# Antibody variants against a DUF1797 domain-containing protein

The target is a DUF1797 domain-containing protein from Bacillaceae.

Target sequence: MKNEHVKNLLSELCYFDEVDITHTFSVDGIRILQVKCLNIDSQHIFELTYPDSDIVDFHSDIAEAEKAITSIISKGIPA

Starting antibody Fv, numbered sequentially along each chain: VH: QVQLVQSGAEVKKPGASVKVSCKAFGYTFLNYLIHWVRQAPGQGLEWVGWIHILGLRTNYAQKFQGRVTMTRDTSISTAYMELSRLRSDDTAVYYCARQALFFANLDIWGQGTMVTVSS VL: DIQMTQSPSSVSASVGDRVTIACRASESVSFFFNWYQQRPGKAPQLLIYAADDLESGVPSRFSGSGSGTDFTLTINSLQPEDFATYYCQQTIKLPSTFGGGTKLEIK

Co-folded model of the target and the binder:
Amino acid sequence: MKNEHVKNLLSELCYFDEVDITHTFSVDGIRILQVKCLNIDSQHIFELTYPDSDIVDFHSDIAEAEKAITSIISKGIPA
Amino acid sequence: QVQLVQSGAEVKKPGASVKVSCKAFGYTFLNYLIHWVRQAPGQGLEWVGWIHILGLRTNYAQKFQGRVTMTRDTSISTAYMELSRLRSDDTAVYYCARQALFFANLDIWGQGTMVTVSS
Amino acid sequence: DIQMTQSPSSVSASVGDRVTIACRASESVSFFFNWYQQRPGKAPQLLIYAADDLESGVPSRFSGSGSGTDFTLTINSLQPEDFATYYCQQTIKLPSTFGGGTKLEIK
């Protein structure tokens, strides 16, 4: 997935913050991570979750969220 | 100049409580989780828990559940860890550390706060 | 809890040597795995994240490899500032756990 596409997706998730939209990134039919935009105290926060992990990641900066998503996708895609 | 600066060393008696502070500089405090990790003298690293600064969520290792409280004051970019009912085996250096990515990689660490619990 | 076993517990080496440190997880941690360096009296510093990604500012003589349960940190051409204790960490399952450490000493 191209980096520009990921940034556009993140912007759209926050634009439609009244709808509980969760986006799932998949590789070869395997879910790799989920992202959604939350509104907490009038601030947008990206929540990232990874299957089979207890760790949850939060980013309020779209560039940092994009970097996090790109990092995990590159690890989840076999060479 | 990204850094975390912690409060000074503490000496406590068993049964007391300690509250360690961790002040952030050079980055947007709200954007990152803060982890607390401790290290007993001559020993390895032990994870205590984390706090999500903006979402005000916490997660604690089970062995500290009920004794640890993590809080923050966003107006002064400061995270806190309070440990109650102290025991001698709580003697350790307590570190705060920033989570960089969701790999829970801890890219910036405070200098550590020595907490000594002795009778 | 996931147990992280480092080996060796200590190693003696000379400047210019190549050193390899191993870490084994008791169950798969995928690539949720980090390496830290701790110099005496200092806080740990991140070296490698996500098993094999070099942290910004870390010299290229450091490298990480592995996935799942078996991981390796390699230091090529050891420098005087590399004498420290090294810790592995898994982050896939809470509580996050660290290896027992490997102390790298000057020969």

All structures and binding effects here are computed from modelled interfaces, not measured.

## Heavy-chain L30Y and F102T

Q: Do heavy-chain L30Y and F102T make the antibody stick better?

A: Yes, predicted binding improves greatly, and this variant becomes the baseline. In CDR-H1, Y30 packs against and hydrogen-bonds to target Q43, where leucine had no lasting contact. In CDR-H3, T102 trades phenylalanine's contacts with target L48, Y50, D57 and I72 for helix residue A68. The antibody shifts, and the heavy-chain L101 backbone bonds to target H59. The smaller side chain may allow better seating, but neither change is tested alone.

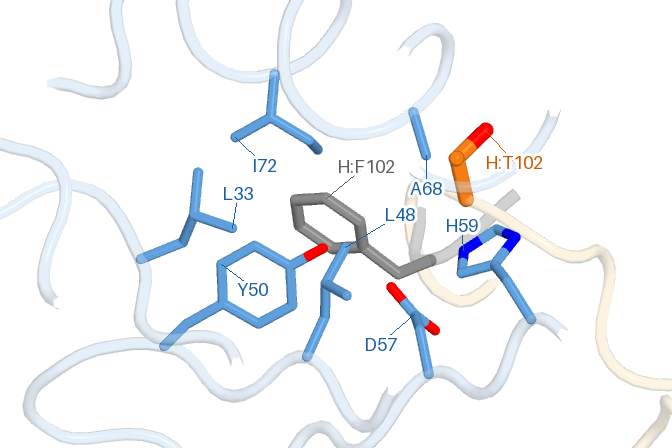
Heavy-chain F102T, old side chain gray and new orange, with target Y50, D57, A68 and I72 in blue. The close-ups each come from a single predicted structure, whose polar contacts are dashed; some don't hold up in repeat predictions, and the text doesn't count them.

## Heavy-chain L101I and light-chain S30G

Q: Are heavy-chain L101I and light-chain S30G likely to harm binding?

A: Yes, they are predicted to be harmful, so the baseline stays. Heavy-chain I101 keeps leucine's contacts with target H59, while light-chain G30 loses only a glancing touch on target P78. These contacts do not explain the decline.

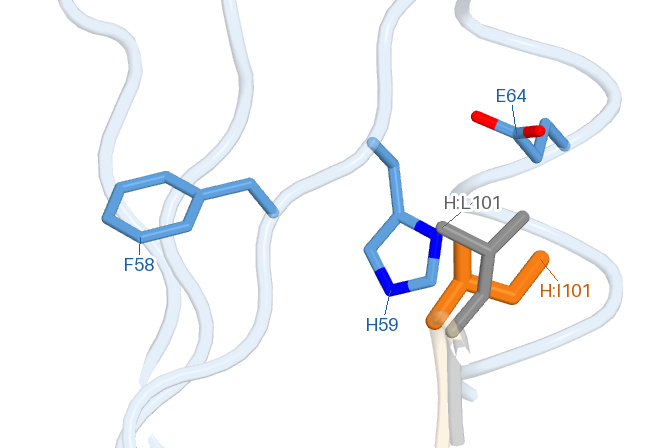
Heavy-chain L101I with target F58, H59 and E64.

## Light-chain F32W

Q: Does light-chain F32W enhance binding?

A: Yes, it enhances predicted binding and joins the baseline. This CDR-L1 residue still lies against target Y50 and I55 and now reaches I72, as does heavy-chain T102. The larger ring probably covers this hydrophobic patch between loop and helix more fully.

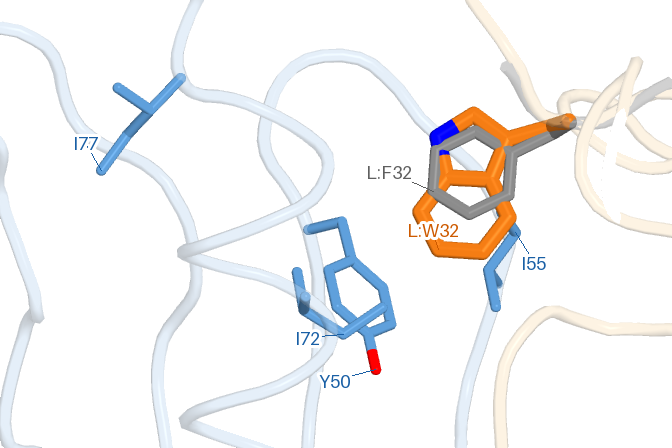
Light-chain F32W with target Y50, I55 and I72.

## Heavy-chain Y30L and A100L

Q: Do heavy-chain Y30L and A100L tighten the antibody's hold?

A: No, predicted binding is far worse, and both are dropped. L30 cannot form tyrosine's hydrogen bond to target Q43. L100, like alanine, only grazes target D57, while neighbouring heavy-chain L101 loses its packing against target E64. Added bulk may disturb CDR-H3, though the two effects are not separated.

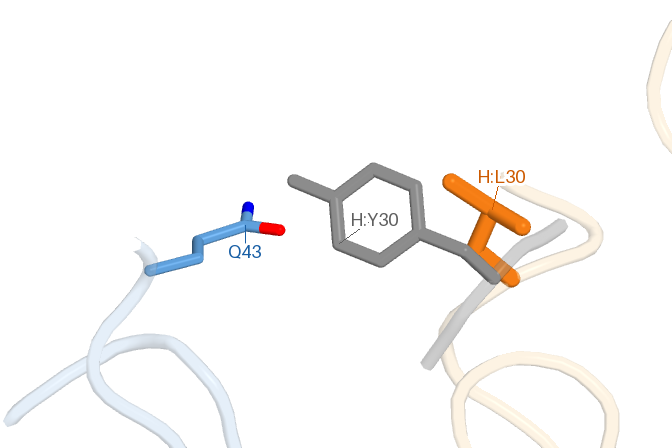
Heavy-chain Y30L with target Q43.

## Heavy-chain T102I and light-chain W32I

Q: Are heavy-chain T102I and light-chain W32I likely to hurt?

A: Yes, the predicted harm is large, and the baseline stands. Heavy-chain I102 leaves target A68 for L48, T49, I55 and D57, keeping I72, while light-chain I32 loses target I72. Other CDR-H3 contacts with target D57, H59 and E64 disappear, suggesting that the new packing comes at the expense of the rest of the loop.

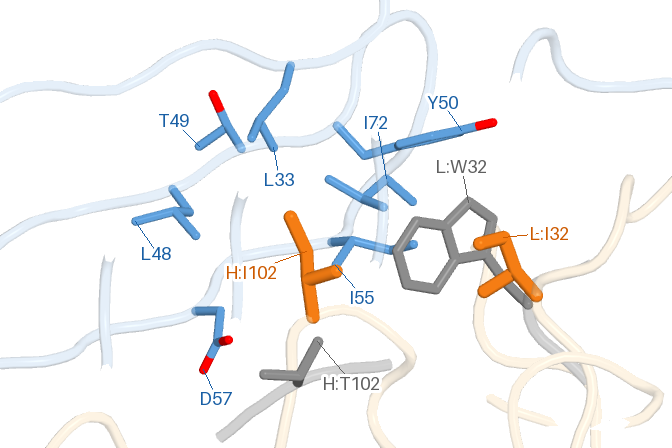
Heavy-chain T102I and light-chain W32I with target L48, Y50, I55, D57 and I72.

## Heavy-chain Q99R and F103I

Q: Does the heavy-chain Q99R and F103I variant enhance binding?

A: No, it sharply reduces predicted binding and is set aside. R99 replaces hydrogen bonds to target V56 and D57 with a salt bridge to D57. I103 merely brushes the target helix, where phenylalanine rested against S71, I72 and K75. The charge pair plausibly cannot repay the lost aromatic packing.

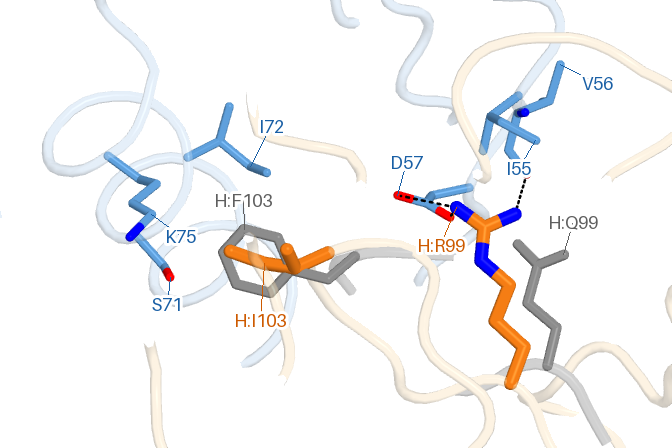
Heavy-chain Q99R and F103I with target V56, D57, S71, I72 and K75.

## Heavy-chain Y30L and T102V

Q: Does the antibody stick better with heavy-chain Y30L and T102V?

A: No, predicted binding stays roughly level, and the baseline is kept. Valine, shaped like threonine, preserves packing against target A68 and I72. The bond to target Q43 goes again, so unless valine compensates, it matters little. That casts suspicion on heavy-chain A100L in the earlier pairing.

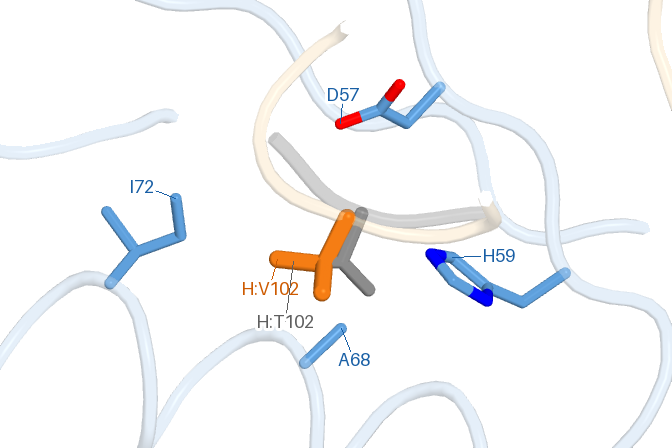
Heavy-chain T102V with target A68 and I72.

## Heavy-chain Y30S and light-chain F31T

Q: Is combining heavy-chain Y30S with light-chain F31T likely to be harmful?

A: Yes, a large loss is predicted, and neither is kept. Serine gives up the bond to target Q43, and threonine scarcely reaches target K75, against which phenylalanine packed. Heavy-chain L54 also loses target I45, and light-chain W32 loses target I72, despite new contacts elsewhere. The missing ring may have helped hold CDR-L1 against the helix.

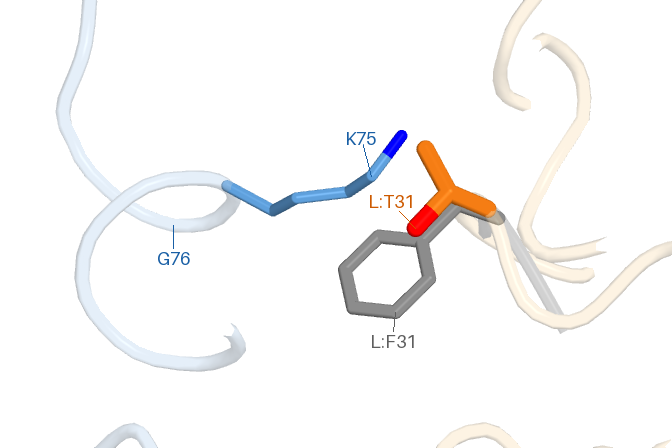
Light-chain F31T with target K75 and G76.

## Heavy-chain Q99K and light-chain W32V

Q: Do heavy-chain Q99K and light-chain W32V strengthen binding?

A: No, modelled binding falls steeply, leaving the baseline in place. Lysine swaps glutamine's hydrogen bonds for a salt bridge to target D57. Valine retains target I55 but loses Y50 and I72, and is probably too short to span that patch. Either change could contribute.

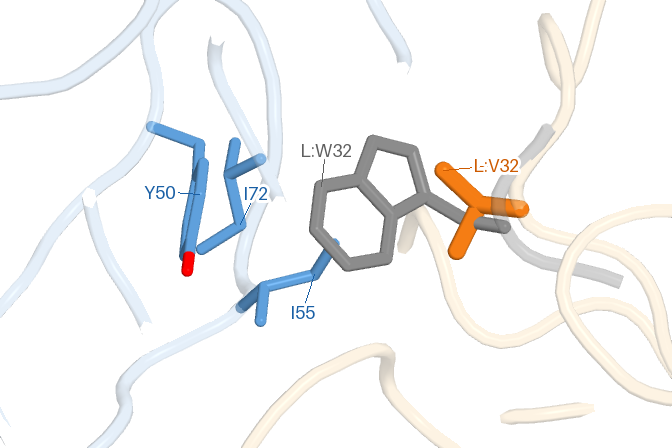
Light-chain W32V with target Y50, I55 and I72.

## Heavy-chain L33F and G55V

Q: Do heavy-chain L33F and G55V make the antibody stick better?

A: Yes, predicted binding improves, and both enter the baseline. Marginal contacts become packing: F33 in CDR-H1 against target V56 and F58, and V55 in CDR-H2 against target I40 and F58. Enclosing this strand surface appears to outweigh the loss of CDR-H3 hydrogen bonds to target V56 and H59, though each change's share is unknown.

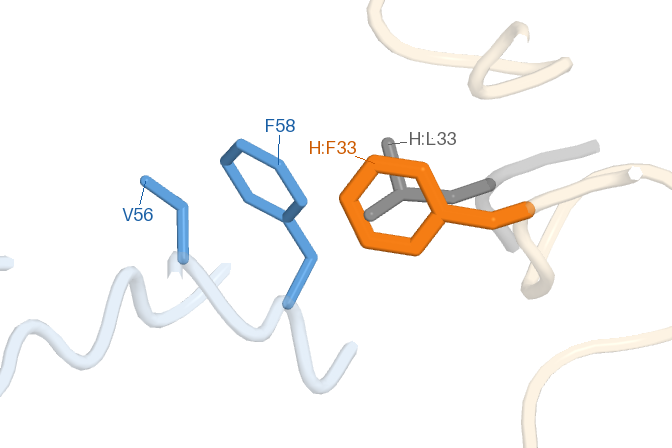
Heavy-chain L33F with target V56 and F58.

## Heavy-chain L54M and light-chain D52W

Q: Are heavy-chain L54M and light-chain D52W likely to impair binding?

A: No, they are predicted to be neutral, and the baseline stays. Methionine meets target I45 as leucine does. Tryptophan replaces aspartate's salt bridge to target K75 with packing, perhaps an even trade because lysine offers a hydrocarbon stem as well as a charge.

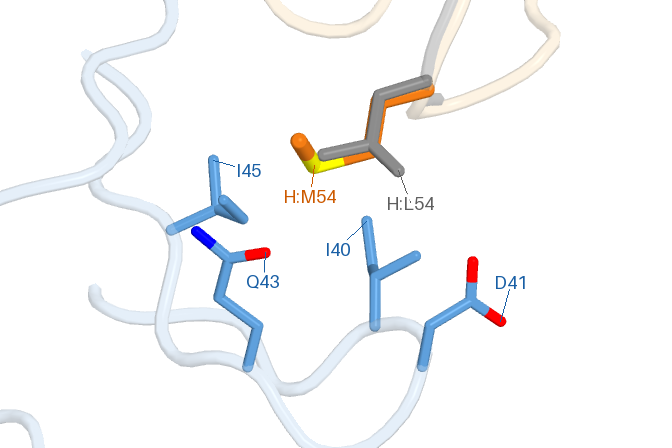
Heavy-chain L54M with target I40, Q43 and I45.

## Heavy-chain L101K and T102V

Q: Does the heavy-chain L101K and T102V variant enhance binding?

A: No, computed binding is essentially unaltered, so it is not adopted. Where leucine only skimmed the surface, K101 bonds to the target F58 backbone, packs against H59 and forms a salt bridge with E64. V102 keeps target A68 and I72. The cost of stripping water from lysine may cancel its gains.

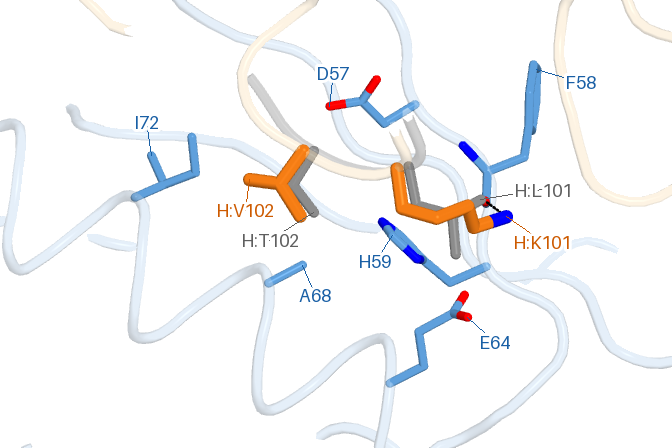
Heavy-chain L101K and T102V with target F58, H59, E64, A68 and I72.

## Light-chain I92D

Q: Does light-chain I92D improve the antibody's grip?

A: No, predicted binding stays about where it was, as does the baseline. This CDR-L3 position keeps its contacts with target S53 and D54 and adds hydrogen bonds to S53, while light-chain K93 bonds to the target D52 backbone. Such bonds may simply replace ones made with water.

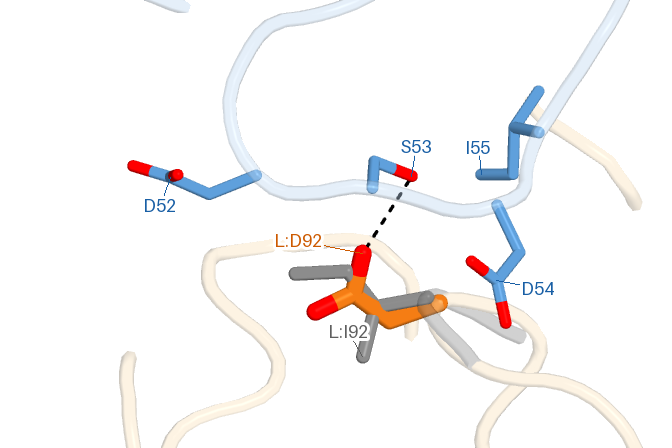
Light-chain I92D with target D52, S53 and D54.

## Heavy-chain N31D

Q: Is heavy-chain N31D likely to be harmful?

A: No, it is expected to be neutral, and the baseline holds. The similarly shaped aspartate keeps the hydrogen bond to target S60. Light-chain A50 loses its packing against target K75, apparently at little cost.

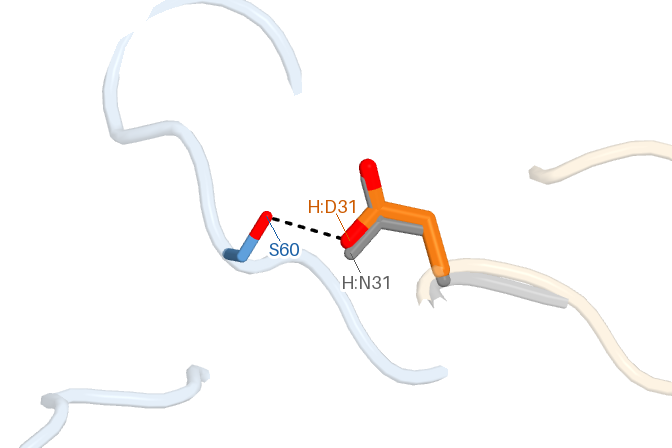
Heavy-chain N31D with target S60.

## Heavy-chain Q99R and L101T

Q: Do heavy-chain Q99R and L101T enhance binding?

A: No, predicted binding hardly moves, and neither is retained. R99 turns faint contacts into a hydrogen bond to the target V56 backbone and a salt bridge with D57, while T101 remains peripheral. Heavy-chain W50 gains target V56, but heavy-chain A104 loses target I55. Arginine's tolerance here suggests that heavy-chain F103I drove the earlier loss, although the baseline differs.

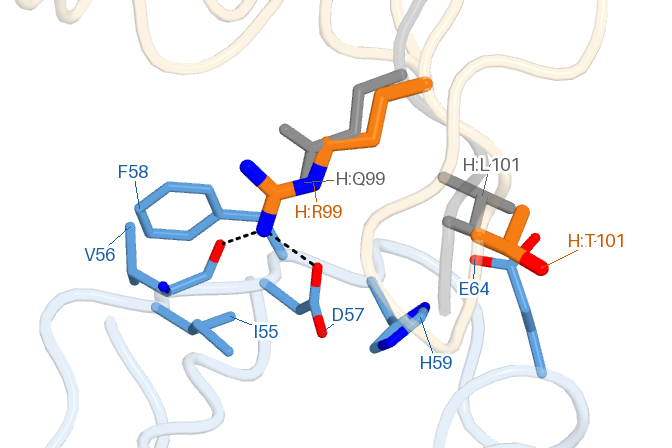
Heavy-chain Q99R and L101T with target V56, D57, H59 and E64.

## Light-chain W32M and T91I

Q: Do light-chain W32M and T91I make the antibody stick better?

A: No, predicted binding worsens, and both are dropped. Methionine keeps target I55 but loses Y50 and I72. I91 packs against target I55, which threonine only grazed, but this seemingly cannot replace tryptophan's broad coverage.

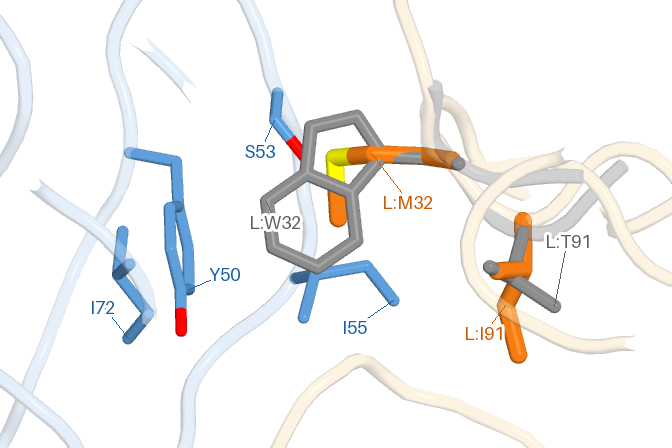
Light-chain W32M and T91I with target Y50, I55 and I72.

## The design with heavy-chain L30Y, L33F, G55V and F102T and light-chain F32W

The best design carries these five changes. It is predicted to bind far better than the start, with a confidently modelled interface.

Final sequence: VH: QVQLVQSGAEVKKPGASVKVSCKAFGYTFYNYFIHWVRQAPGQGLEWVGWIHILVLRTNYAQKFQGRVTMTRDTSISTAYMELSRLRSDDTAVYYCARQALTFANLDIWGQGTMVTVSS VL: DIQMTQSPSSVSASVGDRVTIACRASESVSFWFNWYQQRPGKAPQLLIYAADDLESGVPSRFSGSGSGTDFTLTINSLQPEDFATYYCQQTIKLPSTFGGGTKLEIK

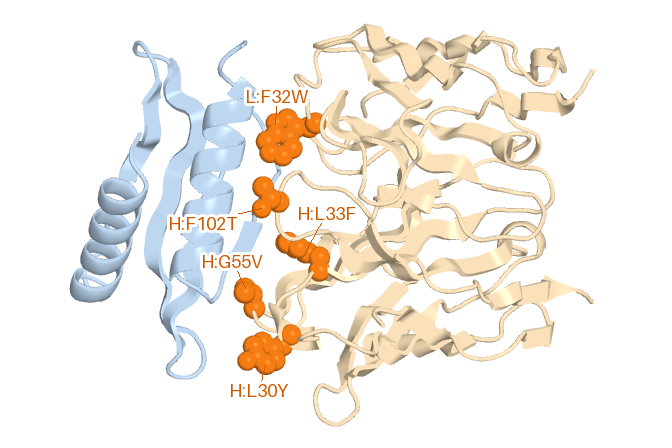
The final complex, target pale blue and antibody pale orange, with side chains that differ from the start as orange spheres.

The predictions favor hydrophobic cover on two target surfaces. Around target F58, V56 and I40, they favor heavy-chain F33 and V55 together, alongside heavy-chain H52 and R57, the latter also pairing with target E47. Across target Y50, I55, I72 and K75, they favor aromatic rings: light-chain W32, the only gain shown by a single change, and probably light-chain F31 and heavy-chain F103. Heavy-chain position 102 suits a compact threonine or valine against target A68 and I72.

Polar contacts look more interchangeable. Light-chain D52 and D53 pair with target K75, and the CDR-L3 backbone holds target D54, but extra salt bridges and hydrogen bonds bring no predicted gain in the variants that add them at heavy-chain 99 and 101 or light-chain 92. On the evidence of paired changes, the predictions argue against shrinking those three aromatic side chains or adding bulk at heavy-chain positions 100 and 102.